The target is the L-amino acid N-acyltransferase YncA from Actinomycetes, or possibly one domain of it: MLRPATAADAELLFSWANDPETRARSFSGTAITWSDHLQWFTALLADTERALWLLESDGRAVASIRFEPFGDRARVSVQVAPGERGQGHGRRVVAEASALYVSASGRGLLAEVKPDNAASIAVFEAAGFHRAADQVDGARRYVLEPVRSGGDGAD

The starting binder is a nanobody of 123 residues: QVQLVETGGGLVQAGGSLRLSCAASGSISSISNMGWFRQAPGKEREFVATIRLGSGTTYYADSVKGRFTISRDNGKNMVYLQMHSLKPEDTAIYYCAAAYDYDASSPSDFDYWGQGTQVTVSS

The two are predicted to dock like this:
Amino acid sequence: MLRPATAADAELLFSWANDPETRARSFSGTAITWSDHLQWFTALLADTERALWLLESDGRAVASIRFEPFGDRARVSVQVAPGERGQGHGRRVVAEASALYVSASGRGLLAEVKPDNAASIAVFEAAGFHRAADQVDGARRYVLEPVRSGGDGAD
Amino acid sequence: QVQLVETGGGLVQAGGSLRLSCAASGSISSISNMGWFRQAPGKEREFVATIRLGSGTTYYADSVKGRFTISRDNGKNMVYLQMHSLKPEDTAIYYCAAAYDYDASSPSDFDYWGQGTQVTVSS
């Protein structure tokens, strides 16, 4: 079940951000402070231009997805809960939430994925995203357009 | 929608100092990270410094540590880069950037960019 995040999710999402595997791949590698997390999360919840949704399975959150303004589109960011990886939750959350967001907002979506991240590429392609022109910095851009935007959304 | 405007660039001799300013306007309450990047002719845009707006925690590229200081005002609408001991290799266009994500570090992590300000360090 897909639901909006609420203030009650702050500690859960803080724990996901501080998961050791997540920290090992981050810029600093150091733990995230509660102050930074709470300011970010509080601002996100108050921002009518952004969305954070949680995918629940068996009464627990298994993935999150964010939509944040990026030009005329929204940028998509996905995280799978620590310990829930490899069970298709990323694929499911992208498919369900992208369809809902585009329908509700009328905005197209953008995901930026490194070329060597075959898992993420497969997830976005399966959700109907199509590769756009290459992005500066070596990341690939995948886009999903509203159904009404100039044909069938194939670019 | 966030707009960023850099000022303070110019010509300076090696060993000199400059202070760059970045004014943010628009929907700035949603920004959790701001920073500076630079691009020399023929090179890719590279990270210089960032500041997390919640904690004030700063990060620097190794090439500028000890010489550059990033700081911000209380309203989160101004970010500064104080540059000391400037070298010719610091010559570049300096860009202010802002991100929703407090853990942003590469150019693709930033959601908003200024137009840039030129810094030229002569020998």
């Amino acid at each position: 079940m897909l639901r909006p995040a609420t203030a009650a999710d702050a500690e859960l999402l803080f724990s996901w951000a501080n998961d050791p595997e997540t920290r090992a791949r981050s810029f600093s590698g150091t733990a995230i402070t509660w102050s930074d997390h709470l300011q970010w999360f509080t601002a996100l919840l108050a921002d009518t231009e952004r969305a954070l949704w949680l995918l629940e399975s068996d009464g627990r959150a298994v993935a999150s997805i964010r939509f944040e303004p990026f030009g005329d589109r929204a940028r998509v960011s996905v995280q799978v809960a620590p310990g829930e990886r490899g069970q298709g939750h990323g694929r499911r959350v992208v498919a369900e939430a992208s369809a809902l967001y585009v329908s509700a907002s009328g905005r197209g979506l953008l995901a930026e994925v490194k070329p060597d991240n075959a898992a993420s590429i497969a997830v976005f392609e399966a959700a109907g995203f199509h590769r756009a022109a290459d992005q500066v910095d070596g990341a690939r851009r995948y886009v999903l357009e509203p159904v009404r935007s100039g044909g069938d959304g194939a670019d | 929608q966030v707009q960023l405007v850099e000022t303070g660039g110019g010509l300076v001799q090696a060993g000199g100092s400059l202070r760059l300013s970045c004014a943010a306007s628009g929907s700035i309450s949603s920004i959790s990270n701001m920073g500076w990047f630079r691009q020399a002719p023929g090179k890719e845009r590279e990270f210089v410094a960032t500041i997390r707006l919640g904690s004030g925690t700063t990060y620097y590229a190794d090439s500028v540590k000890g010489r550059f200081t990033i700081s911000r005002d209380n309203g989160k609408n101004m970010v500064y880069l104080q540059m000391h001991s400037l070298k010719p290799e610091d010559t570049a266009i300096y860009y202010c950037a802002a991100a929703y994500d407090y853990d942003a570090s590469s150019p693709s992590d930033f959601d908003y960019w200024g137009q840039g300000t030129q810094v030229t360090v002569s020998s």

The site spans helices, strands and loops. On the target, W40 and the loop residues F27 and I32 offer nonpolar surfaces among charged residues such as R23, D36, R66, E68 and R75. The nanobody meets them mostly through CDR3, with further contacts from CDR1, CDR2 and framework residue F47. Numbering runs sequentially along each chain and follows no antibody scheme. All structures and outcomes here are computed predictions, and none comes from experiment.

Step 1 is S108W in CDR3, where the serine makes a backbone hydrogen bond to the target's R75. The variant ranks about the same as the start and is not kept. Tryptophan retains the bond and adds packing on the target's E112, K114, D137 and A139. Covering this largely charged patch with a ring apparently brings little net benefit.

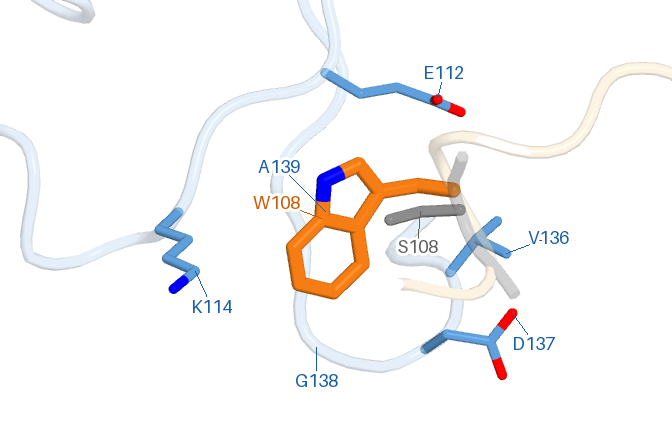
S108W beside target residues E112, K114, D137 and A139, with the old side chain gray, the new one orange and the target's residues blue. These views use one predicted model apiece and draw its polar contacts as dashes; some don't hold up in repeat predictions, and the text doesn't count them.

Step 2 makes T57S in CDR2, at a threonine that only grazes the target's D36. The ranking hardly moves, and T57 stays. Serine has no lasting contact with the target, but there was probably little to lose.

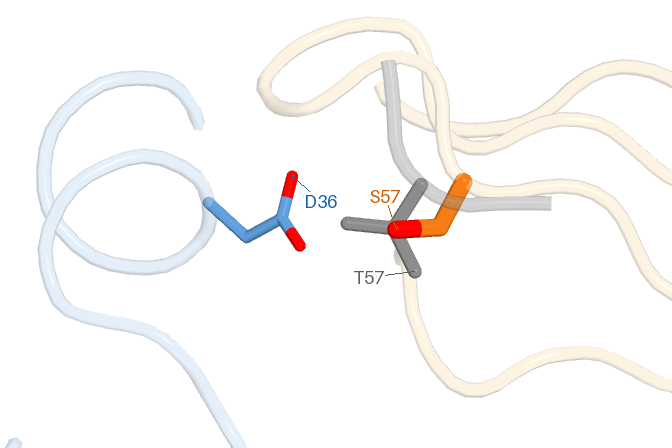
T57S near the target's D36.

Step 3 tries S105D in CDR3, whose serine lies against the target's F27. It ranks level with the start and is left behind. Aspartate keeps the packing and adds a hydrogen bond to the F27 backbone, a gain that may be offset by the cost of stripping water from a charged group.

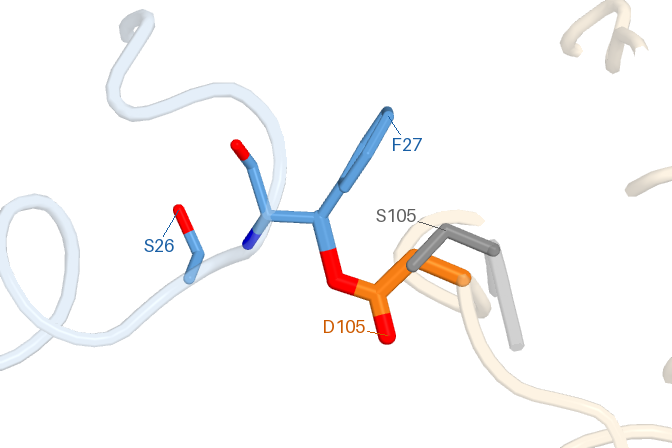
S105D beside the target's S26 and F27.

Step 4 is Y100E. This CDR3 tyrosine rests on the target's R50, E68 and P69. The variant ranks far worse and is dropped. It cannot be placed on the target with confidence, so there are no new contacts to read. Glutamate might in principle pair with R50, but it likely suffers from removing a broad ring and bringing negative charge near E68.

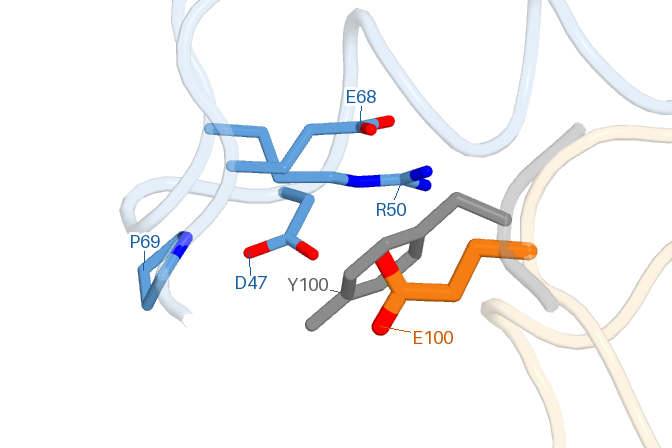
Y100E with target residues D47, R50, E68 and P69.

Step 5 introduces Y112L in CDR3, at a tyrosine with no stable target contact. This ranks worse, so Y112 remains. Leucine makes no stable contact either. Elsewhere, the binder's S30 loses its hydrogen bond to the target's D47, while D103 gains packing on the target's I32. The contacts do not clearly explain the result, though the tyrosine may help support its own loop.

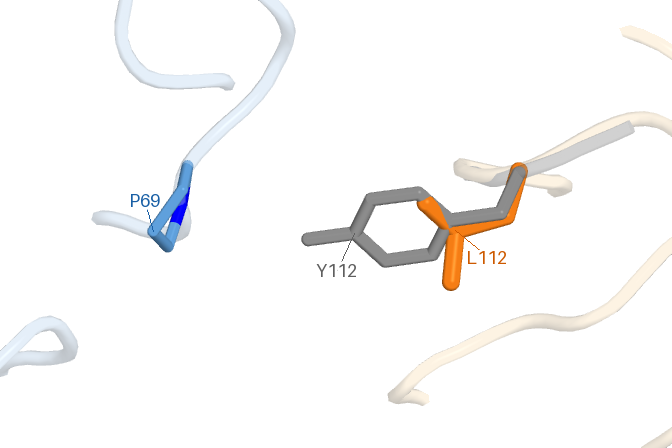
Y112L and the target's P69.

Step 6 is G54V in CDR2, where glycine just brushes the target's helical residues S35, D36 and Q39. The variant ranks better and becomes the best design so far. Valine packs against those same residues, plausibly filling space that glycine leaves empty. Its surroundings adjust too: the binder's R52 trades its salt bridge with D36 for hydrogen bonds to the backbone of target T30 and A31, the binder's S29 gains a backbone bond to Q39, and its S32 leaves the target's W40.

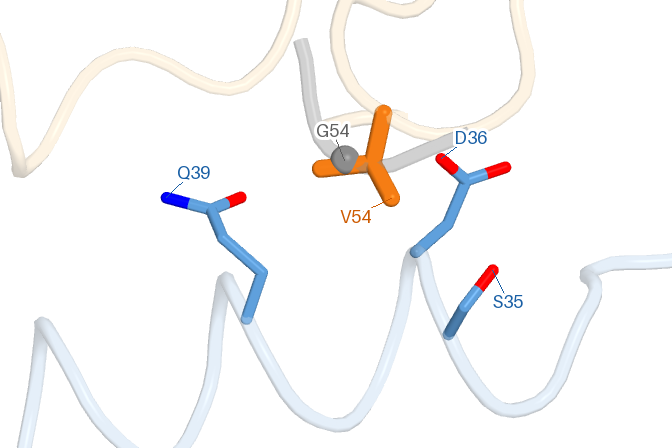
G54V against the target's S35, D36 and Q39.

Step 7 applies S105D to the design that now carries V54, with the serine still lying on the target's F27. Again the ranking is essentially unchanged, and serine stays. The same hydrogen bond to the F27 backbone appears, so in both backgrounds an added bond fails to make a better design.

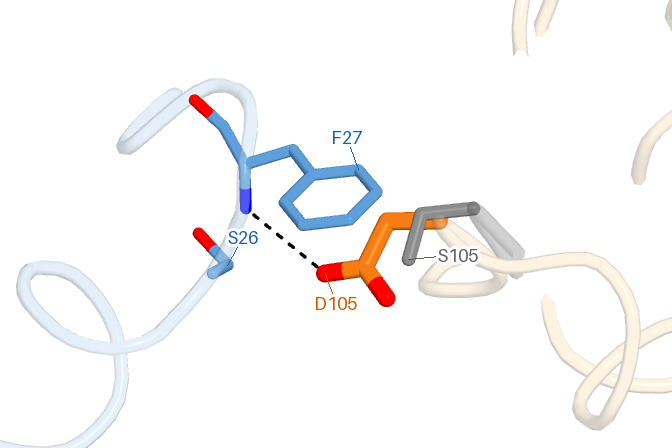
S105D in the V54 background, with the target's S26 and F27.

Step 8 combines R52Y and Y100W. In CDR2, R52 bonds to the backbone of target T30 and A31 and packs on D36, although it sits near the like charge of R23. Y100 lies on the target's R50, E68 and P69. The pair ranks far worse and is discarded. W100 keeps the tyrosine's packing partners, whereas Y52 keeps only D36, and the binder's S105 and S108 lose some packing. The missing backbone bonds are a plausible cause, but the two mutations cannot be judged separately.

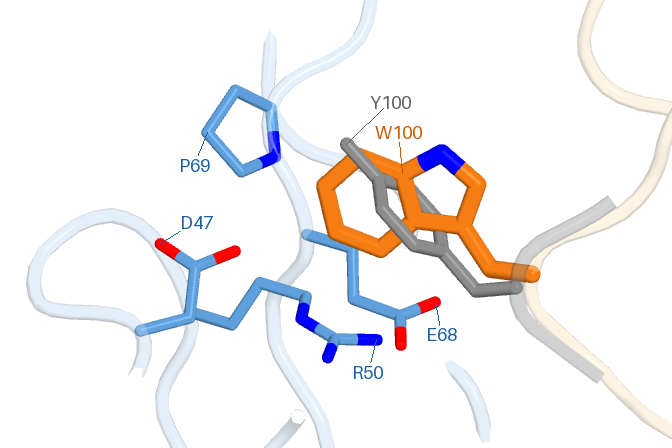
Y100W with the target's D47, R50, E68 and P69.

Step 9 tests S55V in CDR2. The serine hydrogen-bonds to the target's D36 through both its backbone and its side chain. The result ranks far worse, and S55 is retained. Valine packs on the target's T33 and D36 but forms neither bond. The binder's R52 returns to a salt bridge with D36 and gives up its backbone partners, and V54 loses its packing on D36. A carboxylate is well served by a hydroxyl donor, so replacing that donor with a greasy group probably unsettles this whole part of the loop.

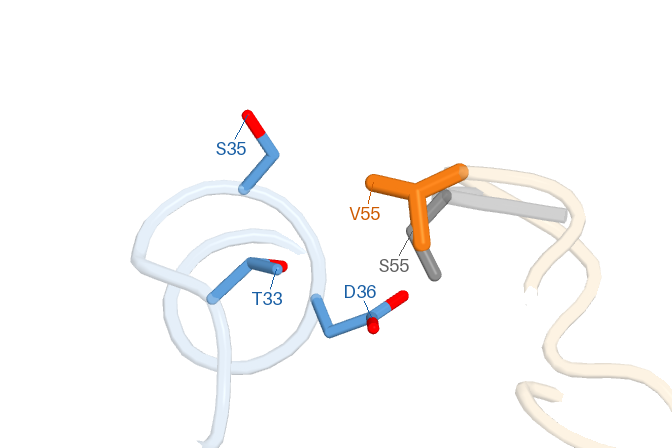
S55V beside target residues T33, S35 and D36.

Step 10 changes two CDR1 residues, with S29F and S30R. In the best design so far, S29 has a backbone hydrogen bond to the target's Q39, and S30 only skims Q39, A43 and R50. Together they rank better, and both are carried forward. F29 packs on the target's D47, while R30 forms salt bridges with D47 and E49 despite the nearby positive R50. The binder's Y100 also gains a hydrogen bond to the backbone of P69. A long, positive side chain seems well matched to this acidic loop, though neither mutation is tested alone.

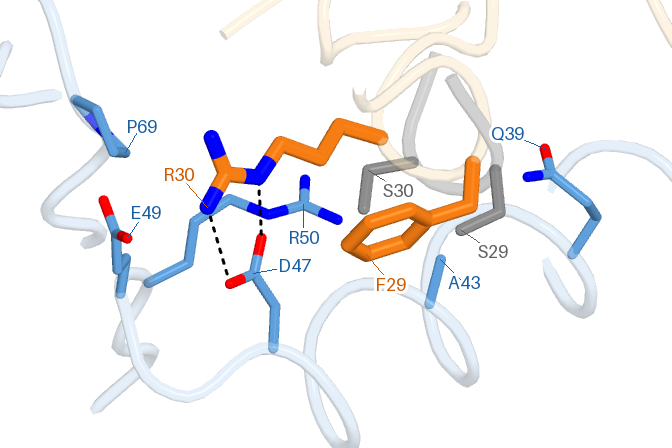
S29F and S30R with target residues including Q39, D47, E49 and R50.

Step 11 is F110G in CDR3, where phenylalanine contacts the target's R75 through a backbone hydrogen bond. The design ranks far worse and is set aside. The binder shifts on the target: G110 bonds backbone to backbone with the target's E112, new packing forms around F27 and S28, and CDR1 loses contacts with Q39, D47 and E49. The phenylalanine ring may hold CDR3 in shape, which a flexible glycine would do poorly.

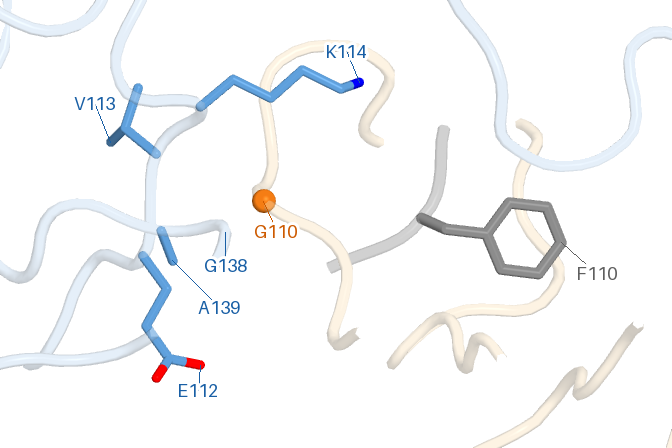
F110G near the target's E112, V113 and K114, with the old binder laid onto the new pose.

Step 12 brings Y59W to CDR2, where tyrosine packs on the target's F27 and S28. It ranks on a par with the best design so far, which keeps Y59. Tryptophan covers the same residues, suggesting that either ring serves and extra size adds little.

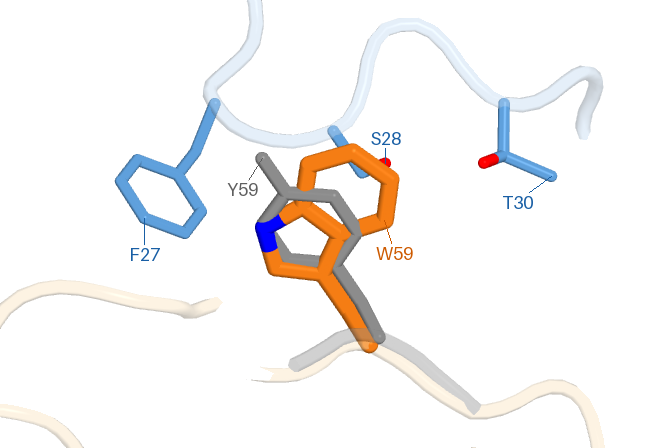
Y59W with the target's F27, S28 and T30.

Step 13 pairs Y59Q with Y102T. Y59 lies on the target's F27 and S28, while Y102, in CDR3, nestles among A17, I32, D36, H37 and W40 and hydrogen-bonds to H37. This combination ranks far worse and is not adopted. No reliable placement of the binder emerges. Removing aromatic packing from two places at once is the likely reason, with each mutation's share unknown.

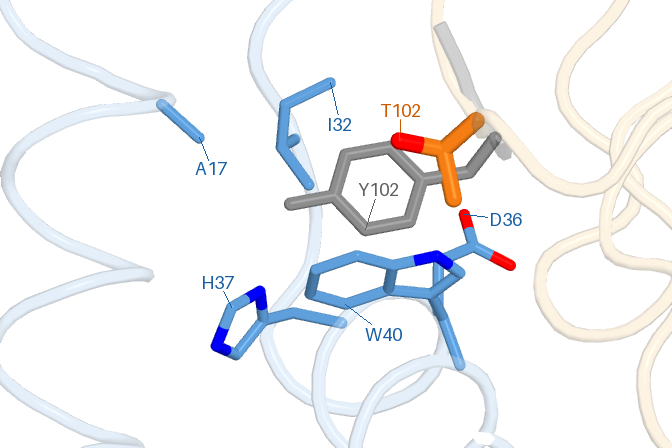
Y102T among the target's A17, I32, D36, H37 and W40, with the variant laid onto the earlier design's pose.

Step 14 is R52G, replacing the arginine that packs on the target's D36 and bonds to the backbone of T30 and A31, close to R23. It ranks far worse, so arginine stays. Glycine makes no lasting target contact, and a new hydrogen bond from the binder's D101 to W40 does not compensate. Arginine's reach and hydrogen-bond donors appear to outweigh any repulsion from R23. That also fits step 8, where tyrosine loses the same bonds.

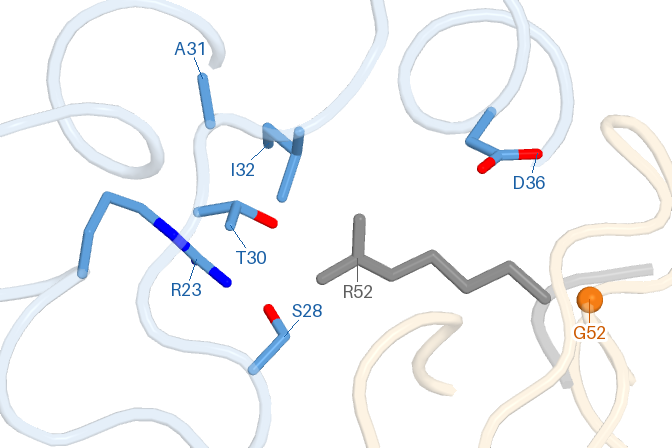
R52G with target residues including R23, T30, A31 and D36.

Step 15 makes Y102I and D103K together. Y102 occupies the pocket around the target's H37 and W40, and D103 forms a salt bridge with R23 and packs on I32. The variant ranks far worse and is abandoned. Isoleucine keeps much of the packing but loses the contact with A17 and the hydrogen bond to H37. Lysine lies against R23, putting a positive charge where a negative one was paired. Either change could account for the drop.

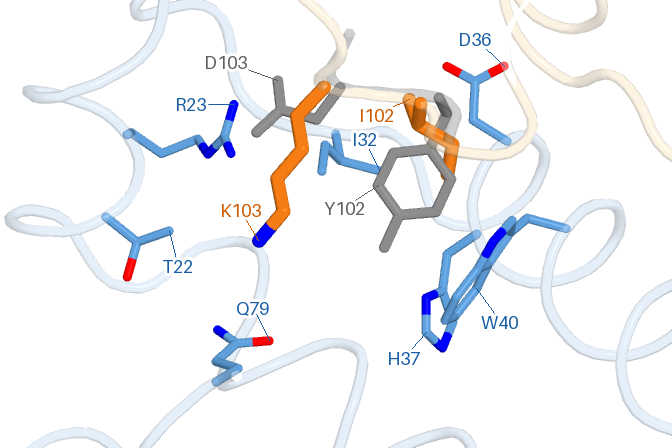
Y102I and D103K with target residues including R23, I32, H37 and W40.

Step 16 is D101Y in CDR3, at an aspartate that forms a salt bridge with the target's R66. It ranks better and takes over as the best design so far. Tyrosine packs on both R66 and W40, and the binder's D103 gains a hydrogen bond to the target's S26. An aromatic ring can lie against arginine and tryptophan alike, which here seems to be worth more than the salt bridge.

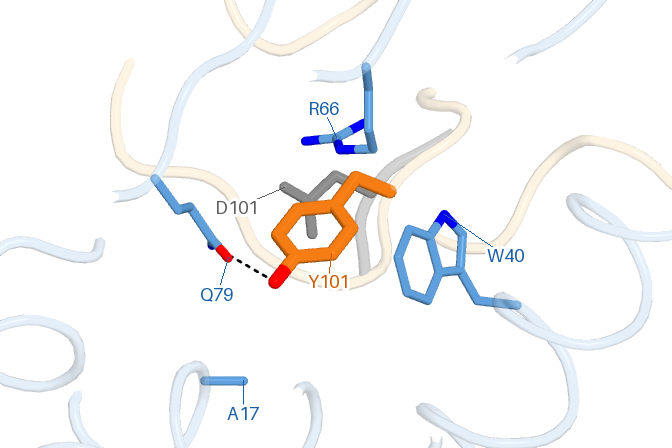
D101Y with the target's A17, W40, R66 and Q79.

Step 17 tries V54L. The valine packs on the target's S35, D36 and Q39 and makes a backbone hydrogen bond to D36. Leucine ranks worse, and valine is kept. L54 still touches S35 and Q39 but loses D36, while the binder's R52 and T57 lose contacts with the target's T30, and Y102 leaves A17. Taken with step 6, this suggests a space that a compact side chain fills well and a longer one crowds.

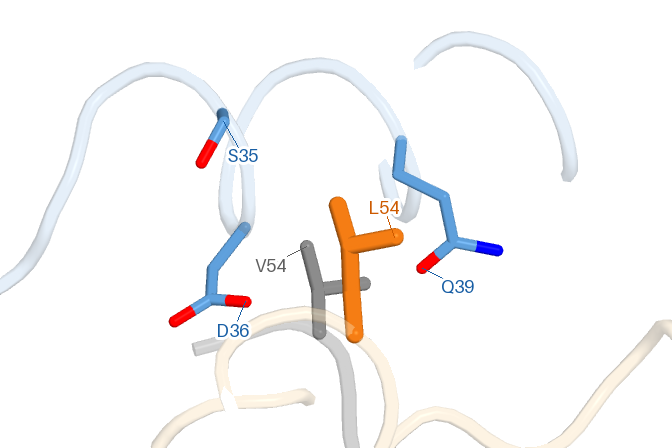
V54L against the target's S35, D36 and Q39.

The best design overall is the one from step 16, carrying S29F, S30R, G54V and D101Y. It ranks far better than the start, and its interface is predicted with confidence. Its sequence is: QVQLVETGGGLVQAGGSLRLSCAASGSIFRISNMGWFRQAPGKEREFVATIRLVSGTTYYADSVKGRFTISRDNGKNMVYLQMHSLKPEDTAIYYCAAAYYYDASSPSDFDYWGQGTQVTVSS

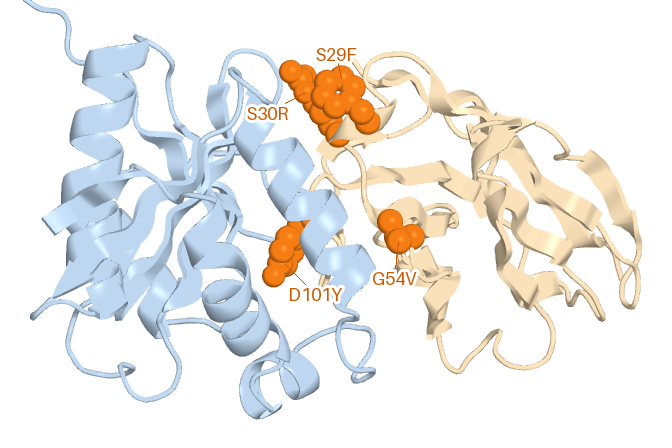
The whole final complex, with the target pale blue, the binder pale orange and the side chains that differ from the start as orange spheres.

Against this target, the predictions favor an aromatic stretch in CDR3: Y100 on the target's R50, E68 and P69, Y101 on W40 and R66, and Y102 in the pocket by I32, H37 and W40. Next to it, acidic D103 pairs with the target's R23, although the evidence for binder positions 102 and 103 comes only from paired mutations. Around the target's D36, they favor compact valine at binder position 54, a hydroxyl at 55, and arginine at 52 to reach the backbone of T30 and A31. Tyrosine or tryptophan at 59 suits the target's F27, and the binder's F29 and R30, as a pair, suit the acidic loop at D47 and E49.

The predictions argue against glutamate at binder position 100, valine at 55, leucine in place of V54, and glycine at 52 or 110. They also favor keeping the rings of F110 and Y112, even though neither packs steadily on the target. The changes tried at 57, 105 and 108 make little difference, even where they add contacts.